Nuclear transport factor 2 family protein, from Pseudomonadota, poses a mixed chemical problem: the site considered here combines aromatic and aliphatic side chains with charged groups, spread over helices, strands and loops. A nanobody must cover the greasy parts without stranding the polar ones. Every structure and every effect on binding below comes from computation, not experiment.

Target sequence: MYRRSLLAPLLLALAFTLSACGKADPQAQLEAAVQKLQDNLEAKDTSAVIDQLDAGFQAQDGLDRDWARKTMTLMFLRYASVKVIAVTRKSSIDPTAPQSGLTQAQVLVTGAQGLIPERAEPYSVKLEWRYVSDDWKLTRLSWD

Starting nanobody: EVQLVESGGGLVQAGGSLRLSCVASGIKIRAFMIAWYRQPPGNERDWVATIFFGAIDYADSVKGRFTVSRDNAKNTLYLQMNSLEPEDTATYYCWDETNKIWGQGTLVTVSS

Predicted structure:
């Protein structure tokens, strides 16, 4: 017997009871959707990123899913690698509208030649999400 | 409906400086891949620099001498050209890579 913690059985039992509910916590699902978006961007997988966008997706200034597709296509053709560095990233669910999620982040994006520390200022990014059919879809993107 | 209008070209002595402007309409330049190209007399257009979401890349021939900047409130892209050489003589163009739109160009002449 090489594990002597008397608290380990209690913590395992608590974990089992939480898992018995059968569904992932909506907050955890939102965090996973945000991480999936970052992973798909870094994989340069245009189709996978577009699949995370709601059919009515809009970015600021009237930009839409077509702009997003064209922009990613150009970025992925131009750069051999893409890294998204989230200096900060926080997601929350609206307590009065539990199908509405928000992600606020400060991000830096680098290519194969490395832009960091060449950029003085991260981008402030705001993502709005909607929970539909057991999945979080991105409905709105804005940045400064 | 996208238009790019360059200005600021002119005659300058070797070693001098010049600032070019590219004013955009129909798009917000912060969301598009925008580039500077130049066409020397009798030659093809050569890439100079590109800006995309704050990522800036330069042709080797202009690194350290040329600087791209952007004013989002004025929807304007700038090319600051320092230490100009006669080889920099060209018509300078702004290019929207996303929509495949050229500006009209502005002529820069660098004399010896």
């Amino acid at each position: 017997m090489y594990r002597r913690s008397l608290l380990a059985p209690l913590l395992l039992a608590l974990a089992f009871t939480l898992s018995a509910c059968g569904k992932a916590d909506p907050q955890a699902q939102l965090e996973a959707a945000v991480q999936k978006l970052q992973d798909n961007l870094e994989a340069k997988d245009t189709s996978a990123v577009i699949d995370q966008l709601d059919a009515g997706f809009q970015a600021q200034d009237g930009l839409d899913r077509d702009w997003a597709r064209k922009t990613m296509t150009l970025m992925f053709l131009r750069y051999a690698s893409v890294k998204v560095i989230a200096v900060t990233r926080k997601s929350s669910i609206d307590p009065t509208a539990p199908q509405s999620g928000l992600t606020q982040a400060q991000v830096l994006v680098t290519g194969a030649q490395g832009l960091i520390p060449e950029r003085a200022e991260p981008y402030s990014v705001k993502l709005e999400w909607r929970y539909v059919s057991d999945d979080w879809k991105l409905t709105r993107l804005s940045w400064d | 409906e996208v238009q790019l209008v360059e200005s600021g070209g002119g005659l300058v002595q070797a070693g001098g400086s010049l600032r070019l402007s590219c004013v955009a309409s129909g798009i917000k330049i912060r969301a598009f891949m925008i580039a500077w190209y130049r066409q020397p007399p009798g030659n093809e257009r050569d890439w100079v620099a590109t800006i995309f979401f704050g990522a800036i890349d330069y042709a080797d021939s202009v690194k350290g001498r040329f600087t791209v900047s952007r004013d989002n409130a004025k929807n304007t892209l700038y090319l600051q050209m320092n230490s100009l050489e006669p080889e920099d003589t060209a018509t300078y163009y702004c290019w929207d890579e996303t929509n495949k739109i050229w500006g009209q160009g502005t002529l820069v002449t660098v004399s010896s």

Numbering runs sequentially along each chain, without an antibody scheme. All mutations are in the binder, and each step is compared with the baseline, the best design so far.

## Step 1: position 50

Is predicted binding preserved, improved, or reduced following T50L?

Prediction: Preserved. In CDR2, T50 hydrogen-bonds to target R78 and rests against it. Leucine keeps only the packing, so the hydrogen bond seems dispensable or offset by extra nonpolar surface. T50 stays.

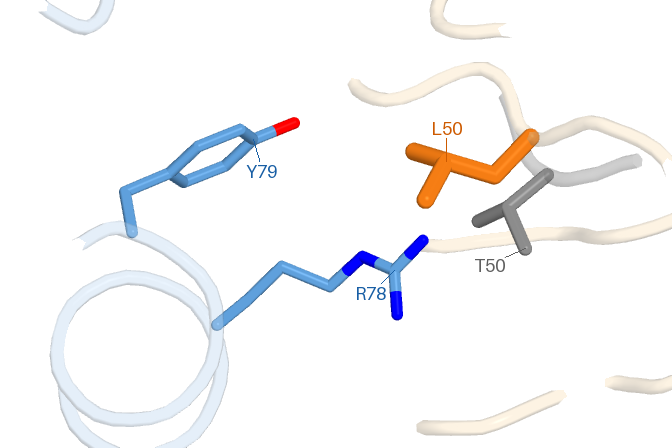
T50L beside target R78 and Y79, with the old side chain gray, the new one orange and target residues blue. Dashes in these pictures mark polar contacts in a single prediction; some don't hold up in repeat predictions, and the text doesn't count them.

## Step 2: position 28

Is K28R expected to increase affinity for the target?

Prediction: No; no change is expected. Lysine and arginine at this CDR1 position both lie against target D61, offering the same charge and the same contact. K28 stays.

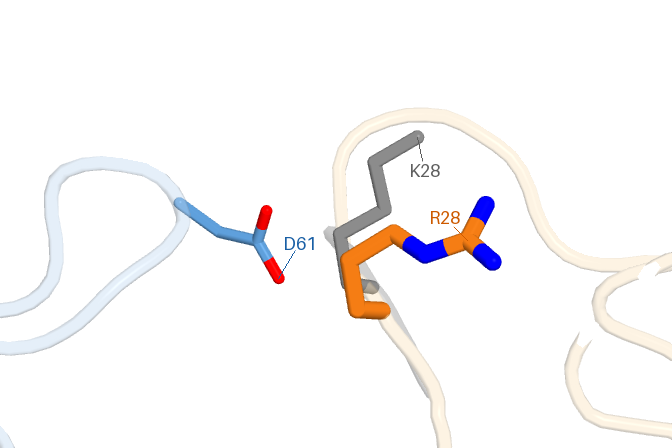
K28R beside target D61.

## Step 3: positions 53 and 97

I only have budget for variants predicted to improve binding. Does F53S+E97Q qualify?

Prediction: It doesn't; binding drops sharply. The variant has no reliable pose. In the baseline, F53 in CDR2 sits against target W67, T71 and W143, its backbone bonded to target Y123, while E97 in CDR3 touches target L74. Losing the ring is a plausible cause, but the two mutations cannot be separated.

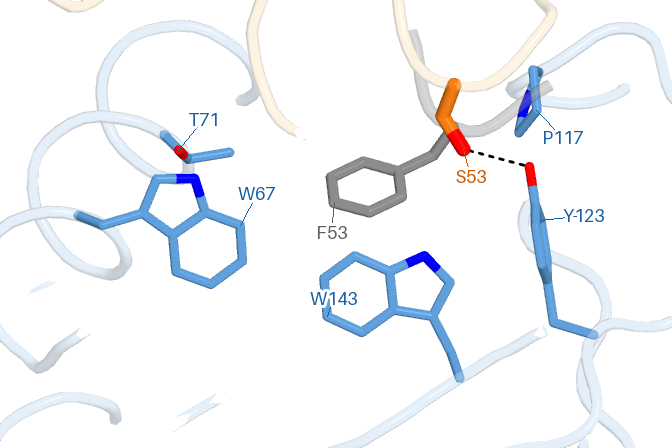
F53S with target W67, T71, Y123 and W143.

## Step 4: position 53

Predict the consequence of F53V for target engagement.

Prediction: Probably weaker engagement. The pose shifts, and valine touches only target Y123, giving up both tryptophans, T71 and the backbone hydrogen bond. Hydrophobicity alone appears insufficient without phenylalanine's reach and flat face. F53 stays.

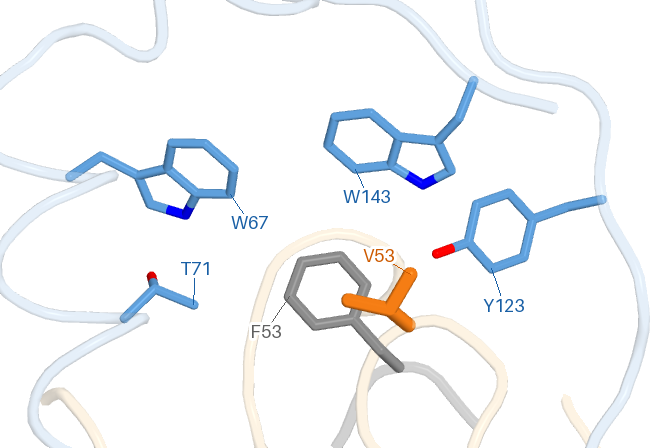
F53V with target W67, T71, Y123 and W143.

## Step 5: position 98

Up, down, or flat: how does T98F affect modelled binding?

Prediction: Flat. T98 in CDR3 touches target L74, and phenylalanine adds target W67 and K70. However, the pose moves and binder F53 loses its backbone bond to target Y123, which may cancel the gain. The baseline is unchanged.

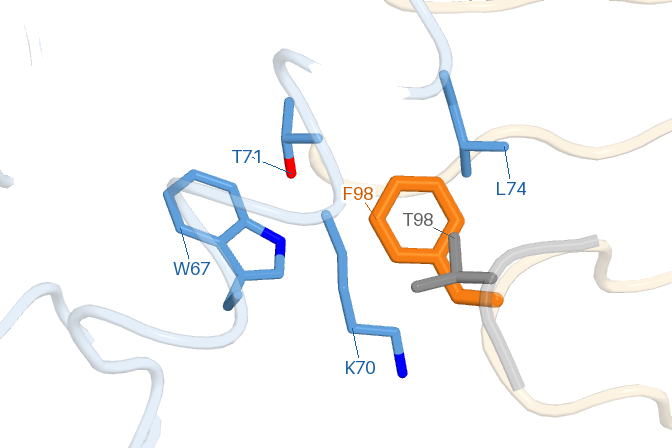
T98F with target W67, K70, T71 and L74.

## Step 6: positions 32 and 52

Verdict on F32Y+F52I?

Prediction: Beneficial. In CDR1, F32 contacts target L63 and W67; tyrosine keeps W67. In CDR2, position 52 trades target T71 and M75 for Y79. The smaller, branched isoleucine may fit better, but the contacts do not clearly explain the gain, and neither mutation can take sole credit. Both enter the baseline.

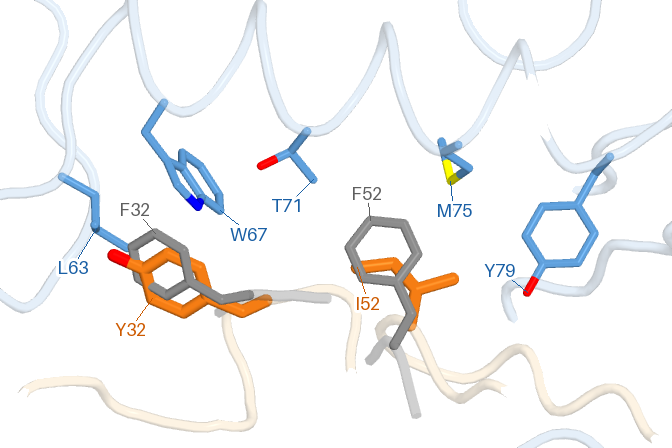
F32Y+F52I with target L63, W67, T71, M75 and Y79.

## Step 7: position 54

Does G54N preserve, improve, or reduce predicted binding?

Prediction: It improves it. G54 in CDR2 now only grazes target V109, R119 and Y123. Asparagine hydrogen-bonds to the backbone of target E121 and lies against Y123, while binder A55 gains contact with target Y79. A short amide seems well suited to the available backbone groups. N54 is carried forward.

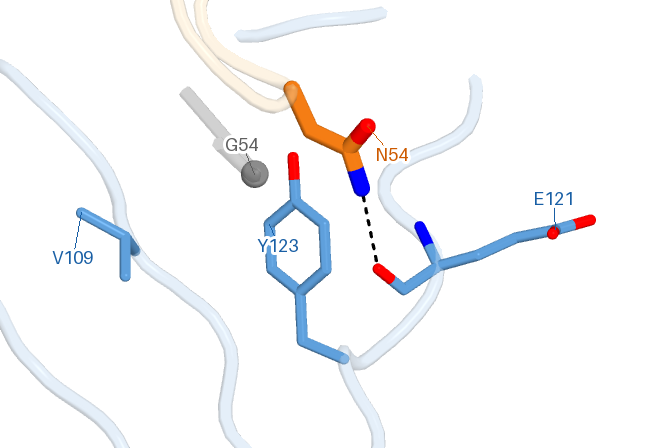
G54N with target V109, E121 and Y123.

## Step 8: position 32

Is Y32H expected to raise affinity?

Prediction: No; a decrease is expected. Y32 leans on target W67, whereas histidine makes no lasting contact, and binder T98 also loses target L74. The smaller, more polar ring probably covers tryptophan less well than phenylalanine or tyrosine does. Y32 stays.

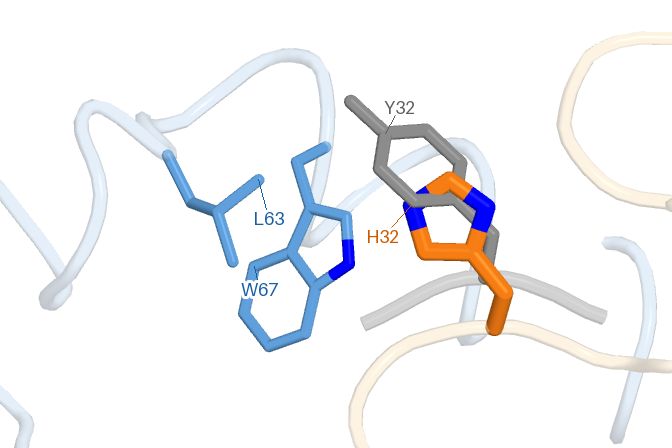
Y32H with target L63 and W67.

## Step 9: position 98

Only predicted improvements fit my budget. Does T98L qualify?

Prediction: It qualifies; binding goes up. Threonine's contact with target L74 gives way to leucine's with K70 and T71. Binder R30 exchanges its salt bridge to target D61 for a backbone hydrogen bond to Y123. Leucine may fit this helix face better than a rigid ring, though phenylalanine was tried on an earlier baseline. L98 is carried forward.

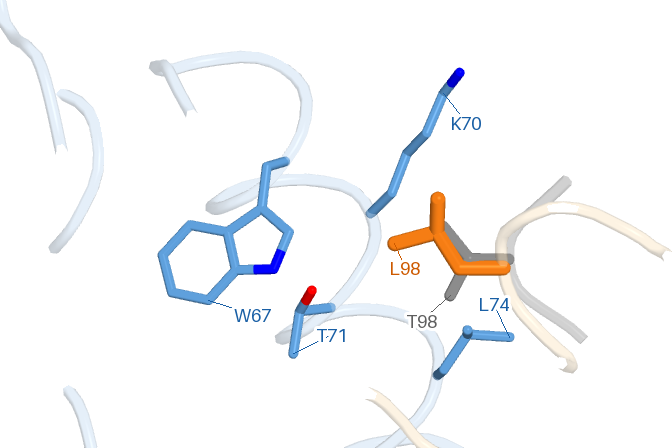
T98L with target W67, K70, T71 and L74.

## Step 10: positions 54 and 56

Predict what N54P+I56W does to target engagement.

Prediction: Probably much weaker engagement. In the current baseline, N54 hydrogen-bonds to target V109, T110 and E121. Proline, with neither a backbone NH nor a side-chain amide, loses these bonds, though it gains one to target E118. Tryptophan moves position 56 from target L115 and P117 to I116 and E118.

New salt bridges form, but binder Y32 loses target W67, F53 loses target T71, and R30 loses its bond to target Y123. Either mutation could drive the disruption, and neither is kept.

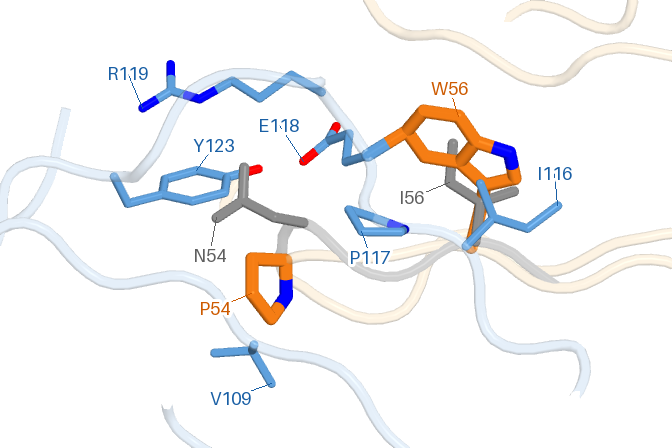
N54P+I56W with target V109, I116, E118 and Y123, the old binder laid onto the new pose.

## Step 11: positions 28 and 53

Up, down, or flat: where does K28Y+F53Y take predicted binding?

Prediction: Down, by a wide margin. No trustworthy pose emerges. Baseline K28 only brushes target D61, while F53 now nestles among target T71, M75, V109 and Y123. A hydroxyl could be costly in that largely nonpolar setting, but K28Y may also contribute. Neither is kept.

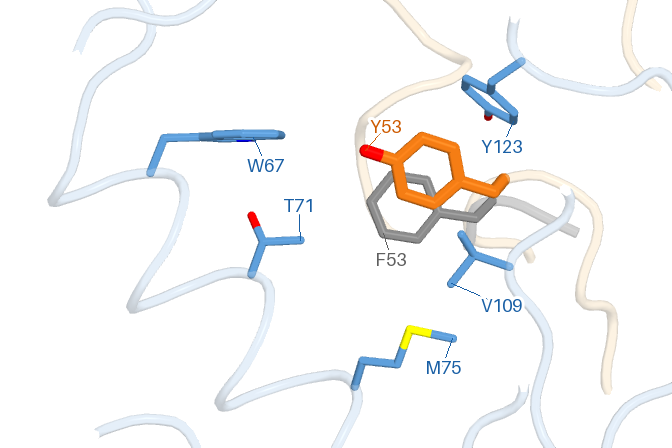
F53Y with target W67, T71, M75, V109 and Y123, the variant laid onto the earlier design's pose.

## Step 12: positions 54 and 98

Verdict on N54E+L98G?

Prediction: Strongly detrimental. Glutamate loses all of N54's hydrogen bonds and retains only contact with target Y123. Glycine gives up leucine's packing and merely skims target K70 and L74. Binder R30 and F53 also lose interactions with target Y123. Two contact regions suffer together, so the blame cannot be divided. The baseline stands.

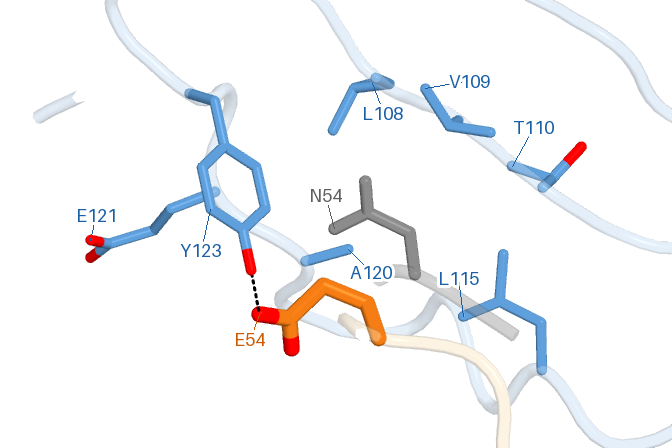
N54E with target L108, V109, T110, E121 and Y123.

## Step 13: positions 28 and 30

Is modelled binding preserved, improved, or reduced after K28A+R30L?

Prediction: Preserved. Position 28 remains marginal beside target D61. In CDR1, leucine loses R30's hydrogen bonds to the backbones of target P122 and D144, but keeps the packing and backbone bond with Y123 and adds W143. Neither positive charge appears essential, although gains and losses may balance. The baseline stands.

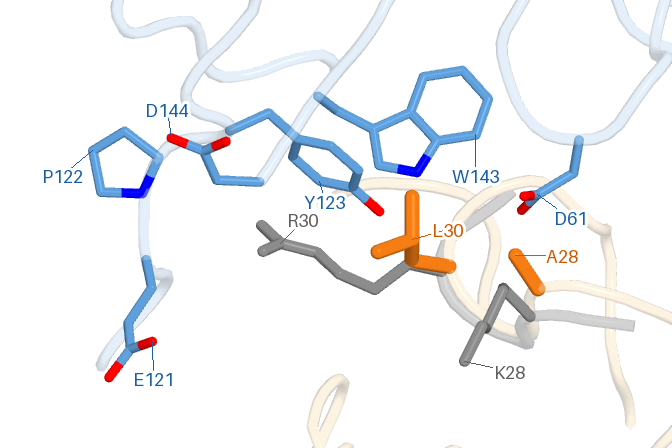
K28A+R30L with target D61, P122, Y123, W143 and D144.

## Step 14: position 29

Should I29V be expected to increase affinity?

Prediction: No; a decrease is expected. Neither residue makes steady contact with the target, so direct contacts do not explain this. Binder N54 loses packing with target V109 while L98 gains target L74, suggesting that I29 may act indirectly by shaping CDR1. I29 stays.

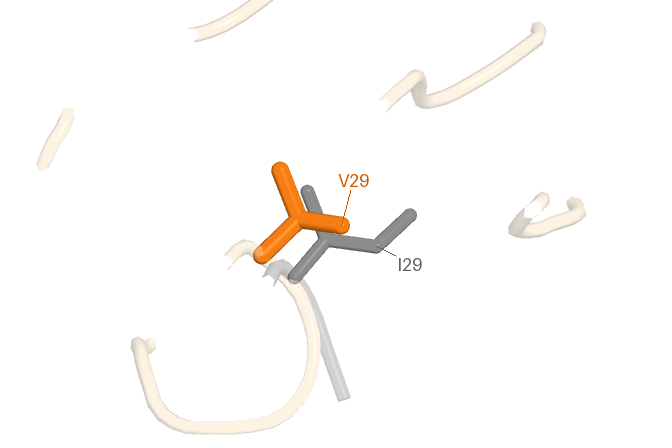
I29V, with no target residue close enough to be drawn.

## Step 15: position 31

My budget covers only predicted gains in binding. Does A31V qualify?

Prediction: It qualifies; binding goes up. Like alanine, valine at this CDR1 position contacts target W67 and W143 and hydrogen-bonds to W67 through its backbone. Its two extra methyl groups probably fill the space by the tryptophans more fully. Binder L98 also gains target L74. V31 is carried forward.

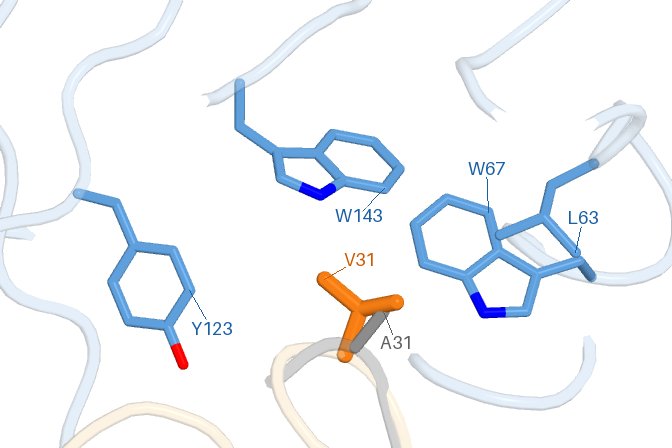
A31V with target L63, W67, Y123 and W143.

## Step 16: position 53

Predict the effect of F53R on target engagement.

Prediction: Probably much weaker engagement. The variant cannot be placed with confidence. Arginine would bring a charge among target T71, M75, V109 and Y123, where no acidic side chain is on hand to balance it. F53 stays.

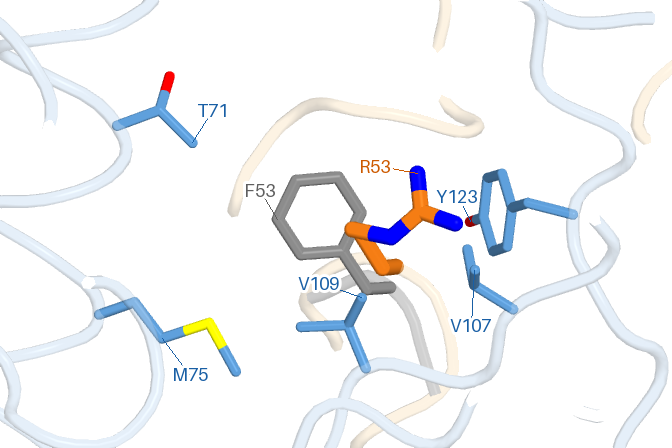
F53R with target T71, M75, V107, V109 and Y123, the variant laid onto the earlier design's pose.

## What the target wants

The best design comes from step 15 and carries A31V+F32Y+F52I+G54N+T98L. Its interface is modelled with confidence, and its predicted binding is far better than that of the start.

Final nanobody: EVQLVESGGGLVQAGGSLRLSCVASGIKIRVYMIAWYRQPPGNERDWVATIIFNAIDYADSVKGRFTVSRDNAKNTLYLQMNSLEPEDTATYYCWDELNKIWGQGTLVTVSS

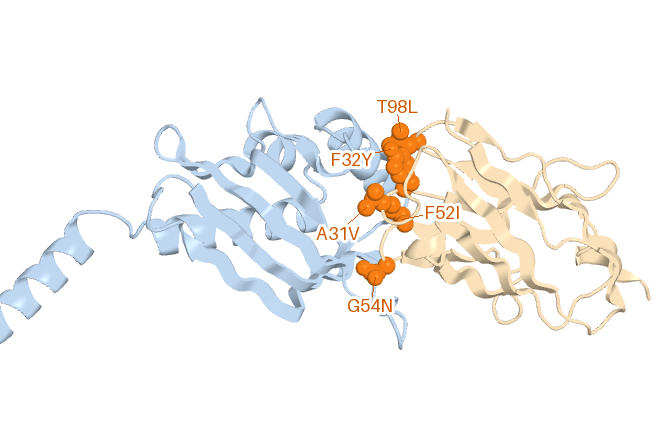
The final complex, with the target pale blue, the binder pale orange and side chains that differ from the start as orange spheres.

The predictions favor a nonpolar core with well-fitted side chains. Binder F53 covers target T71, M75, V109 and Y123, and every variant replacing it fares worse. Around it, they favor a compact hydrophobe, V31, against target W67 and W143; a six-membered aromatic ring at 32 against target L63 and W67; and leucine at 98 along target K70 and L74. I52, supported only together with Y32, meets target M75 and Y79.

Among polar contacts, the predictions favor a short, neutral amide at 54, bonding to the backbone of target V109 and E121. Binder D57 pairs with target R78 and Y79 in both the starting and final designs, though it is never varied. Positions 28, 30 and 50 tolerate some substitutions without predicted gain.

The changes to avoid, on these predictions, are shrinking or charging position 53, placing histidine at 32, and shortening I29 even though it makes no steady target contact. Proline or glutamate at 54, tryptophan at 56, glycine at 98 and tyrosine at 53 are also suspect, although each is seen only alongside a second mutation.